# Mutating an antibody Fv against a Corynebacterium DUF306 protein

A lone histidine, set in a strand, was the only aromatic residue at this site on a DUF306 domain-containing protein from Corynebacterium. The binder was an antibody Fv. All structures and binding effects below were estimated by modeling, and none was tested experimentally.

Target sequence: MRRALPAASLLVLTACAPAPSWQVVSVRADEDLPATKMSPARVRIDDHSFAGTTGCADISGVYDGDTDVTLSQVQVGDPGDCAGWARHTHDQLTELIVDGAALHLTRPADYELVLVDADGRTVRLMR

Starting binder: VH: EVKLQESGPSLVKPSQTLSLTCSVTGDSISRGRWSWIRQFPGNRLEYMGFVNSRGRTRYNPSLKSRISITRDTSKNQYYLDLNSVTTEDTAVYYCANRQRDYWGQGTTVTVSS VL: DIELTQSPATLSVTPGNSVSISCRASQSLLFDDAIYLLFWYQQKSHESPRLLIKYNSTLVSGIPSRFSGSGSGTDFTLSINSVETEDLAVYFCQQTYSYPKTFGGGTKLEIK

Folding the sequences together gives this model.
Amino acid sequence: MRRALPAASLLVLTACAPAPSWQVVSVRADEDLPATKMSPARVRIDDHSFAGTTGCADISGVYDGDTDVTLSQVQVGDPGDCAGWARHTHDQLTELIVDGAALHLTRPADYELVLVDADGRTVRLMR
Amino acid sequence: EVKLQESGPSLVKPSQTLSLTCSVTGDSISRGRWSWIRQFPGNRLEYMGFVNSRGRTRYNPSLKSRISITRDTSKNQYYLDLNSVTTEDTAVYYCANRQRDYWGQGTTVTVSS
Amino acid sequence: DIELTQSPATLSVTPGNSVSISCRASQSLLFDDAIYLLFWYQQKSHESPRLLIKYNSTLVSGIPSRFSGSGSGTDFTLSINSVETEDLAVYFCQQTYSYPKTFGGGTKLEIK
Repeated sequence: MRRALPAASLLVLTACAPAPSWQVVSVRADEDLPATKMSPARVRIDDHSFAGTTGCADISGVYDGDTDVTLSQVQVGDPGDCAGWARHTHDQLTELIVDGAALHLTRPADYELVLVDADGRTVRLMR
Repeated sequence: EVKLQESGPSLVKPSQTLSLTCSVTGDSISRGRWSWIRQFPGNRLEYMGFVNSRGRTRYNPSLKSRISITRDTSKNQYYLDLNSVTTEDTAVYYCANRQRDYWGQGTTVTVSS
Repeated sequence: DIELTQSPATLSVTPGNSVSISCRASQSLLFDDAIYLLFWYQQKSHESPRLLIKYNSTLVSGIPSRFSGSGSGTDFTLSINSVETEDLAVYFCQQTYSYPKTFGGGTKLEIK
């Protein structure tokens, strides 16, 4: 009469494999400022959601679409006293990654994603 | 459903300052990039400049520092000031958000004695 | 500044025929080896511009499929297959590759 709990627990454990982590390798969201370089900013992208860090704060949200994506539910934590290169990356990422942002996604390689908006502002991600 | 609506005078005298307001509903101007674009008689379009989420601006060099774009996030409005106008500034003025491809309806401004 | 040269300046067509409008850029608009930052707008009399084509070749949702964009490098084309009377408008290309963002001079499509 008792169901096998171990089997359900095993399925849950196998389903918890982490999504691939993408490193932000460049951001250009303000034409008057230099593009970012390699930074601690990283995101995991899984099933129409993303979550990670700007290097200064947590960042998360959801997206709709495949090649032409629209972002929603974008949340950005408080960067606090974050400064320097990490703050430069944070400021540029959060200028572009906002609710309602419309981005075009390209995949130059399996390990590379490029997001670009209508003004040519970009985020490049690698894994 | 973002709406942008221009307002301001339809007639400005030469040498005066042209001042326009863009009222935005359905989105917050504290995020993104908010622009002014004008269209001259004969259809030519000119991108004038923008203000971004940090209040930073970038202007078309053709306007020779005559231009100022400012904002008031508490009113959800942004503004165009164009100094020392001449008859060559006669145009339809649009506010726009290019990330979301929204345009206002445009407002015609005539510069004449 | 990147110049966009549109041709022809005016185009007259009988409904049902097809037309092509050319936009030539003074330099390549291929951004980051990935995408063309070239856009096509339609502007009907007394209206604001309306986006038809983004990134050279991507049709905006809700735009009729008789509109298409093609080209590469510096040479781009807006095509209208089987023109309809409501297509009477001025058509503009625009680049966002570099600042200042610039527009082509426009092509007026007239219906015979």

Numbering runs sequentially along each chain, without an antibody numbering scheme. Binder residues are labeled heavy or light, and all others belong to the target. Each mutant was made from the best design so far, called the parent sequence.

1. Light F39L and light T96K altered neighbors of one target loop: light F39 had packed against A118, while light T96 had hydrogen-bonded to the A118 backbone and touched D119. Judged against the parent sequence, the pair conferred diminished predicted binding and was dropped. The mutant could not be placed reliably on the target. Lysine may have been too long for this spot, or the lost ring may have mattered.

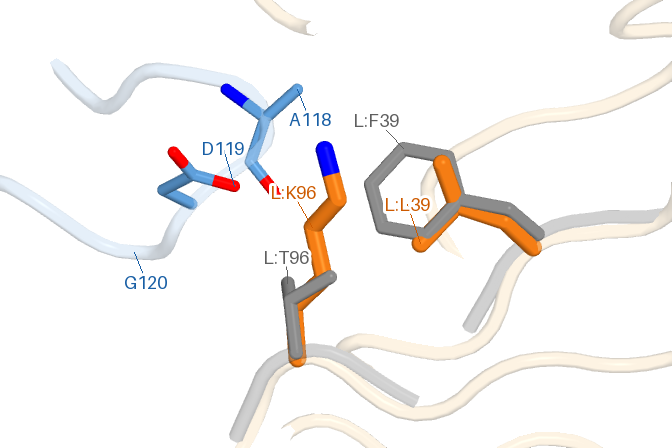
Light T96K and F39L are laid onto the parent's pose by target A118, D119 and G120, with old side chains gray, new ones orange and target residues blue. These views use one predicted model apiece and draw its polar contacts as dashes; the description keeps to bonds found in a majority of the models.

2. Heavy R33L removed a CDR-H1 arginine that formed salt bridges with target E31 and D119 but lay close to the like-charged R121. Heavy F50T removed a ring that grazed E31. Following these mutations, the binder was predicted to bind about as tightly, and the parent stayed. The leucine packed against D119 and R121, and the threonine made no lasting contact. Relief from repulsion may have offset the lost bridges.

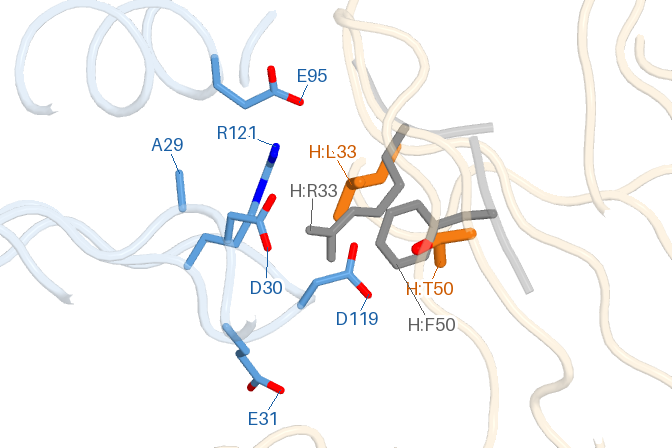
Heavy R33L and F50T are shown with target E31, D119 and R121.

3. Heavy R31N and heavy G32L changed adjacent CDR-H1 residues, which had respectively packed against target V98 and brushed E95. Here the prediction was better binding, and this mutant became the parent sequence. The asparagine kept the V98 contact, the leucine lay against G100 and A101, and heavy R100 gained a hydrogen bond to the G100 backbone. Leucine plausibly covered surface that glycine could not reach, although neither mutation was tried alone.

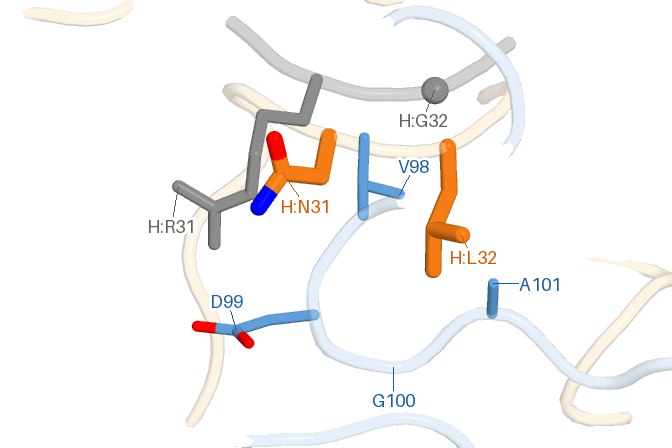
Heavy G32L and R31N are shown with target V98 through A101.

4. Heavy D101Q neutralized a CDR-H3 residue with no stable target contact, and light K101R enlarged a CDR-L3 residue resting on target D119. The pair was likely a setback for predicted binding and was discarded. The glutamine stayed clear of the target, while the arginine added a salt bridge and a hydrogen bond to D119. These attractive contacts did not explain the result.

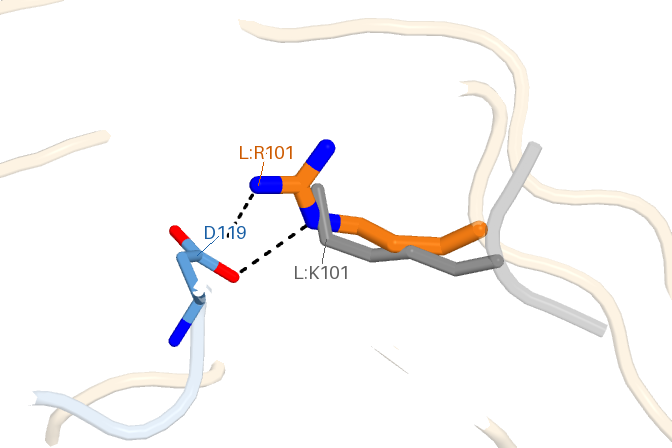
Light K101R is shown with target D119.

5. Heavy S53H replaced a serine at the fringe of target E95, and heavy R100Q replaced the CDR-H3 arginine bonded to the G100 backbone. As far as modeled binding went, the pair was highly detrimental, so the parent stood. No dependable pose emerged. Glutamine may have lacked the reach or charge of arginine, though crowding by the histidine was also possible.

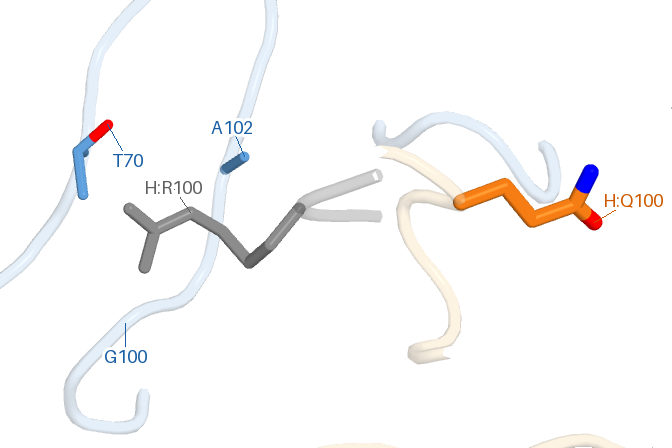
Heavy R100Q is laid onto the parent's pose by target T70, G100 and A102.

6. Light F31K replaced a CDR-L1 ring packed against target V116 and T122, and light T58V replaced a CDR-L2 threonine that skimmed D68 and H104. These mutations were expected to strengthen the complex greatly, and both entered the parent sequence. The valine packed against H104, and the lysine touched T122 despite nearby positive R28. Light Y55 gained packing on V116, and light D32 hydrogen-bonded to T122. A closer fit along these strands may have helped, but the credit could not be divided.

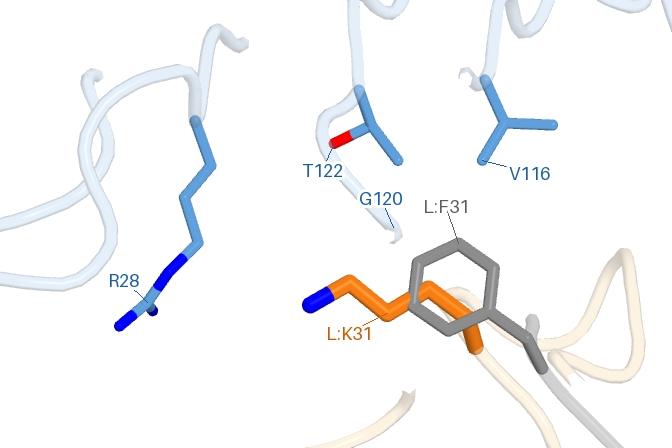
Light F31K is shown with target R28, V116, G120 and T122.

7. Heavy R100S and light F39V shortened the side chains that had bonded to the target G100 backbone and packed against A118, respectively. Compared with the parent sequence, they conferred weaker predicted binding and were not kept. Neither new residue held a target contact, and light T96 lost its bond to A118. Both replacements were probably too short, and new CDR-L1 contacts with R28 and G120 did not compensate.

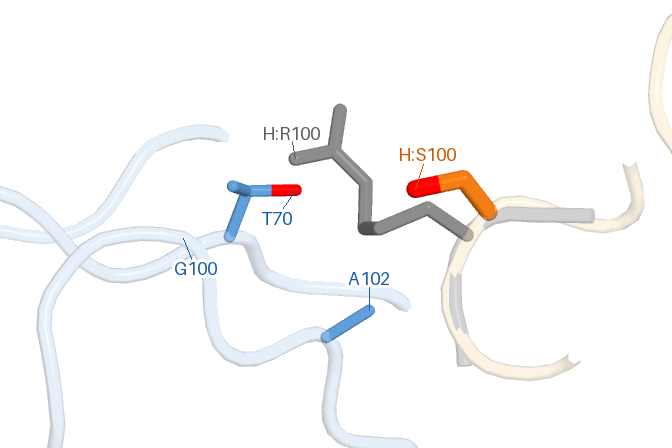
Heavy R100S is shown with target T70, G100 and A102.

8. Heavy R54K changed a CDR-H2 arginine that hydrogen-bonded to D91 and T94 and packed against E95, all in a target helix. Light V58I enlarged the residue on H104. After these mutations, the binder was predicted to hold about as tightly, leaving the parent in place. The lysine kept only the E95 packing, and the isoleucine still met H104. The helix hydrogen bonds therefore seemed dispensable, unless a new salt bridge from heavy R58 to target D30 made up for them.

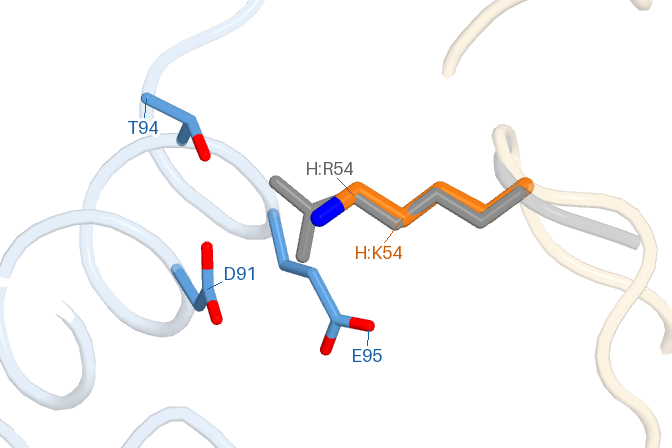
Heavy R54K is shown with target D91, T94 and E95.

9. Heavy N31T and light K101Y replaced residues packed against target V98 and D119, respectively. This mutant bound about the same in the model and was not carried forward. Both packing contacts survived, with added hydrogen bonds from the threonine to the D99 backbone and from the tyrosine to target E31. Light D32 lost its bond to T122, so gains and losses may have canceled.

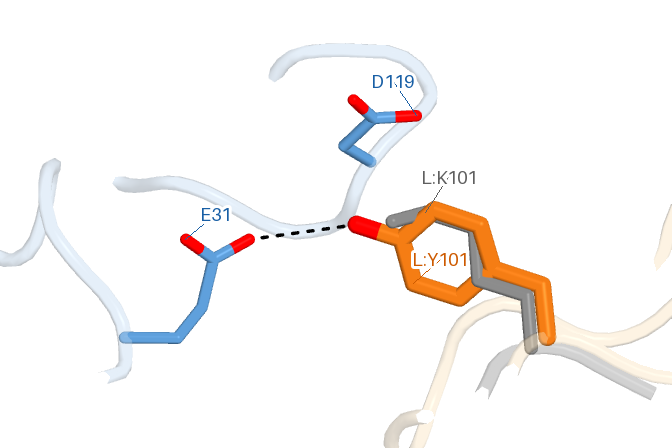
Light K101Y is shown with target E31 and D119.

10. Light L37V trimmed a residue lying on target G120. Light Y55K removed a CDR-L2 tyrosine that packed against H104 and V116 through A118, and hydrogen-bonded to the backbone of that stretch. The pair was likely a severe setback for predicted binding and was rejected. Modeling found no convincing arrangement for the complex. The tyrosine's broad footprint made it the stronger suspect, since flexible, charged lysine offers no flat surface.

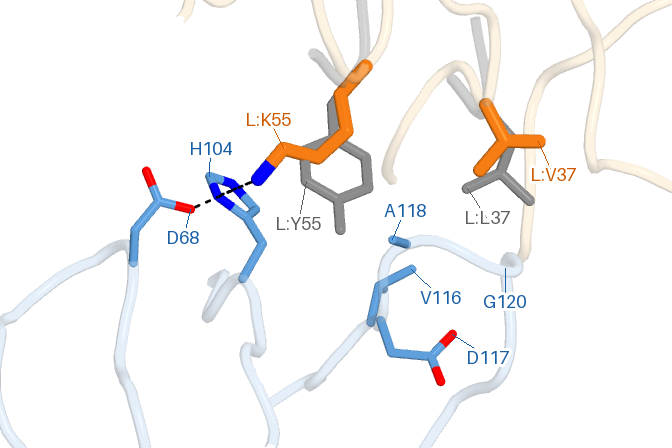
Light Y55K and L37V are shown with target H104, V116 through A118, and G120.

11. Heavy N52G removed a CDR-H2 hydrogen bond to target E95, and light F39Y added a hydroxyl to the ring against A118. For predicted binding, the pair was neutral, and the parent was retained. The tyrosine hydrogen-bonded to the A118 backbone, while the glycine made no steady contact and heavy R54 lost part of its hold on the helix. A gain at the loop may have balanced a loss at the helix.

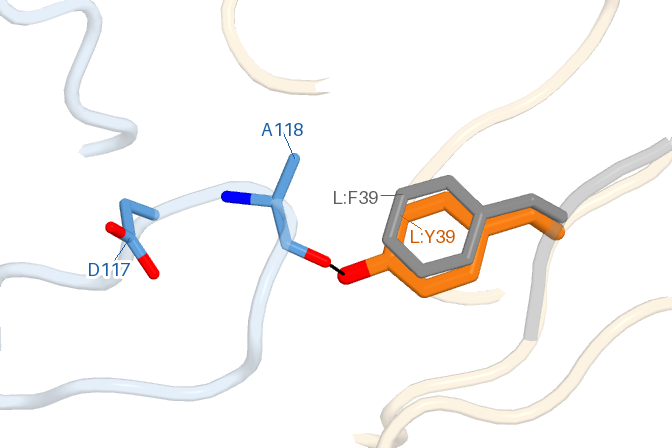
Light F39Y is shown with target D117 and A118.

12. Heavy L32Q put a polar side chain where leucine had covered target G100 and A101, and light K101Y again changed the residue on D119. The combination was expected to weaken the complex and was set aside. The tyrosine still touched D119, but the glutamine only grazed V98 through G100, and heavy N31 lost its V98 contact. Because light K101Y had been tolerated in mutant 9, the lost leucine packing was the likelier cause.

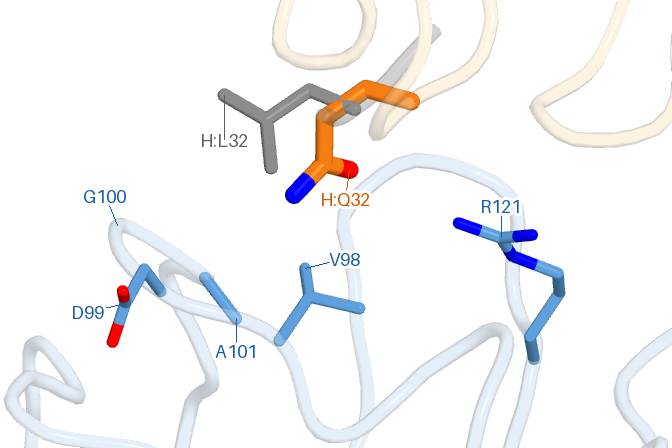
Heavy L32Q is shown with target V98 through A101, and R121.

13. Heavy R100L removed the hydrogen bond to the target G100 backbone, and light K54N removed a framework salt bridge to D68. Judged against the parent sequence, they sharply diminished predicted binding and were abandoned. Neither replacement engaged the target. Leucine's side chain cannot hydrogen-bond, and asparagine is short and uncharged, so both losses could have contributed.

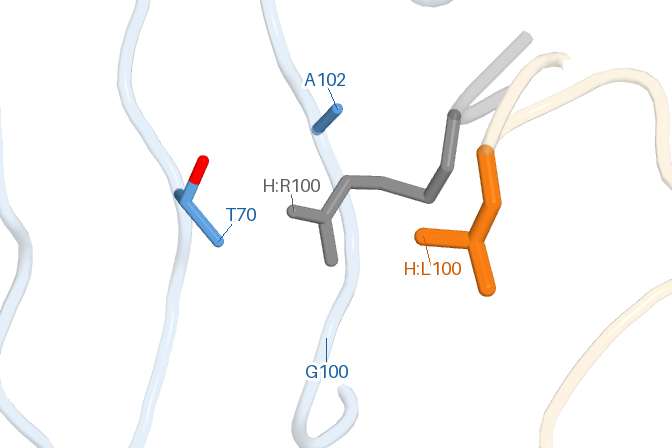
Heavy R100L is shown with target T70, G100 and A102.

14. Heavy R98N removed a CDR-H3 salt bridge to target D119, and light L37V again trimmed the residue on G120. With these mutations, the binder was predicted to bind more tightly and became the parent sequence. Both new residues made only glancing contact. Light K31 moved from R28 to bond with the G120 backbone, and light D32 formed a salt bridge with R28. Those gains had also appeared in mutant 7, so they could not fully explain the improvement. The valine's tolerance here pointed further toward light Y55K as the problem in mutant 10.

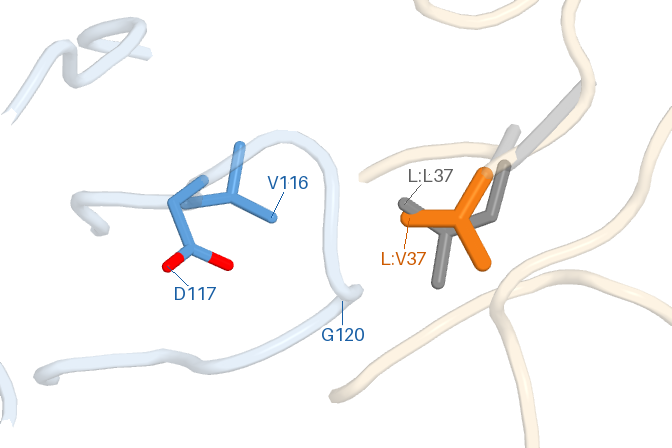
Light L37V is shown with target V116, D117 and G120.

15. Heavy R54F replaced the arginine on the D91 to E95 helix. Light D32W replaced an aspartate that formed a salt bridge with target R28 and hydrogen-bonded to T122 and R124. The model had this mutant binding far worse, so the parent remained. The phenylalanine retained only E95 packing, while the tryptophan touched S26, T122 and R124 without the salt bridge. Since mutant 8 had tolerated losing the helix hydrogen bonds, lost charge or added bulk was the more plausible cause.

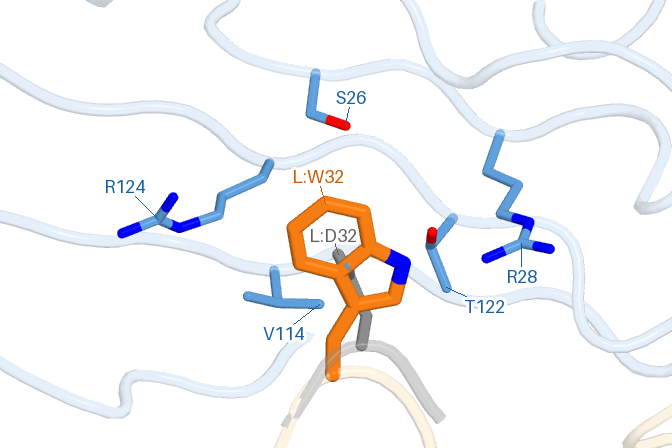
Light D32W is shown with target S26, R28, T122 and R124.

16. Heavy L32Y enlarged the residue on target G100 and A101, and light Y55G stripped away the ring spanning H104, V116 and D117. The pair was likely a major setback for predicted binding and went no further. No trustworthy pose was obtained. As in mutant 10, losing the light Y55 ring offered an explanation, although the new heavy-chain tyrosine might also have been too large.

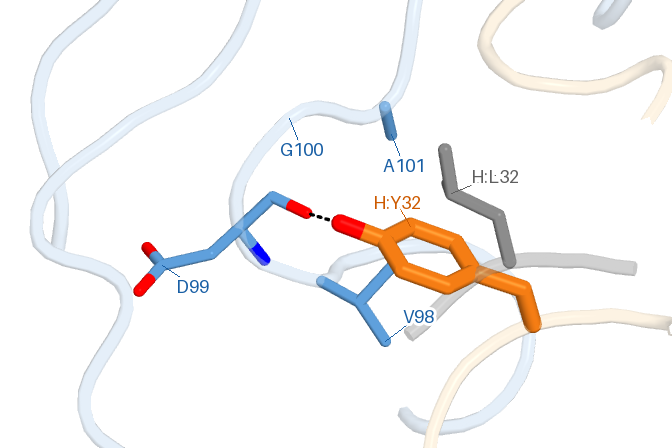
Heavy L32Y is shown with target V98 through A101.

17. Light Y55F removed the hydroxyl near the target V116 to A118 backbone. Light T96S removed a methyl from a residue that bonded to A118 and G120 and packed against A118 and D119. As far as predicted binding went, the pair was neutral and was not adopted. The phenylalanine kept the ring packing without the hydrogen bonds, and the serine still bonded to A118 and touched D119. The ring thus appeared to matter more than its hydroxyl.

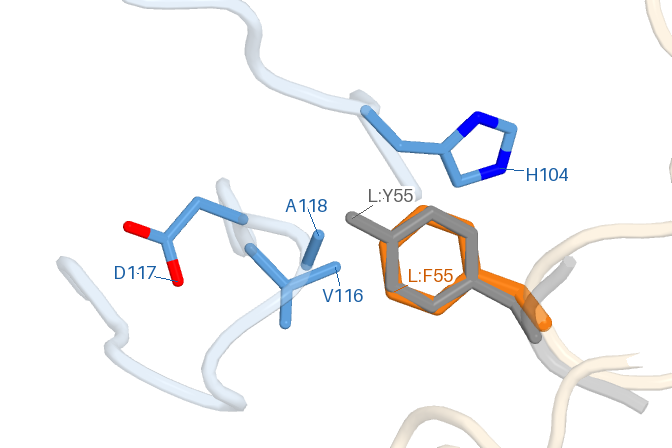
Light Y55F is shown with target H104, V116, D117 and A118.

The best design overall was mutant 14, which carried heavy R31N, G32L and R98N with light F31K, L37V and T58V. It had a confidently modeled interface and was predicted to bind far better than the starting design.

Final binder: VH: EVKLQESGPSLVKPSQTLSLTCSVTGDSISNLRWSWIRQFPGNRLEYMGFVNSRGRTRYNPSLKSRISITRDTSKNQYYLDLNSVTTEDTAVYYCANNQRDYWGQGTTVTVSS VL: DIELTQSPATLSVTPGNSVSISCRASQSLLKDDAIYVLFWYQQKSHESPRLLIKYNSVLVSGIPSRFSGSGSGTDFTLSINSVETEDLAVYFCQQTYSYPKTFGGGTKLEIK

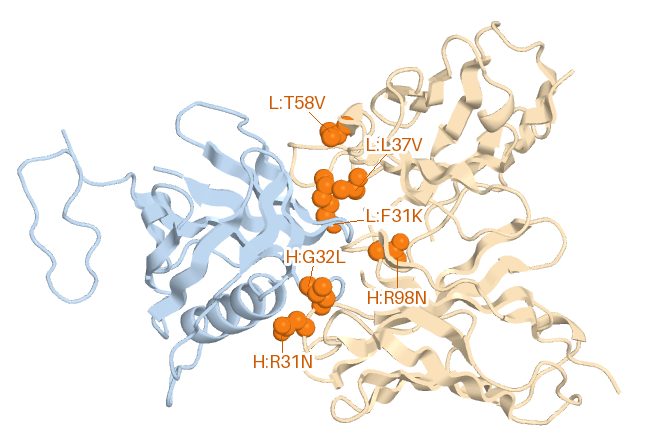
The final complex is shown with the target pale blue, the binder pale orange and the mutated side chains as orange spheres.

Although paired mutations left individual contributions uncertain, the predictions favored an aromatic ring at light 55 against target H104 and V116, with valine or isoleucine at light 58. Along the A118 to G120 loop, they favored an aromatic residue at light 39 and a small hydroxyl side chain at light 96. Around target G100, they favored leucine at heavy 32 and arginine at heavy 100, every replacement of which came in a poorer mutant. Aspartate at light 32 and lysine at light 54 supplied complementary charges for target R28 and D68.

The predictions argued against removing either light-chain ring, shortening heavy R100, making heavy 32 polar, or putting aromatics at heavy 54 and light 32 together. They also gave little reason to crowd positive charge around target D119, where one salt bridge was lost in an improved mutant and another was gained in a poorer one.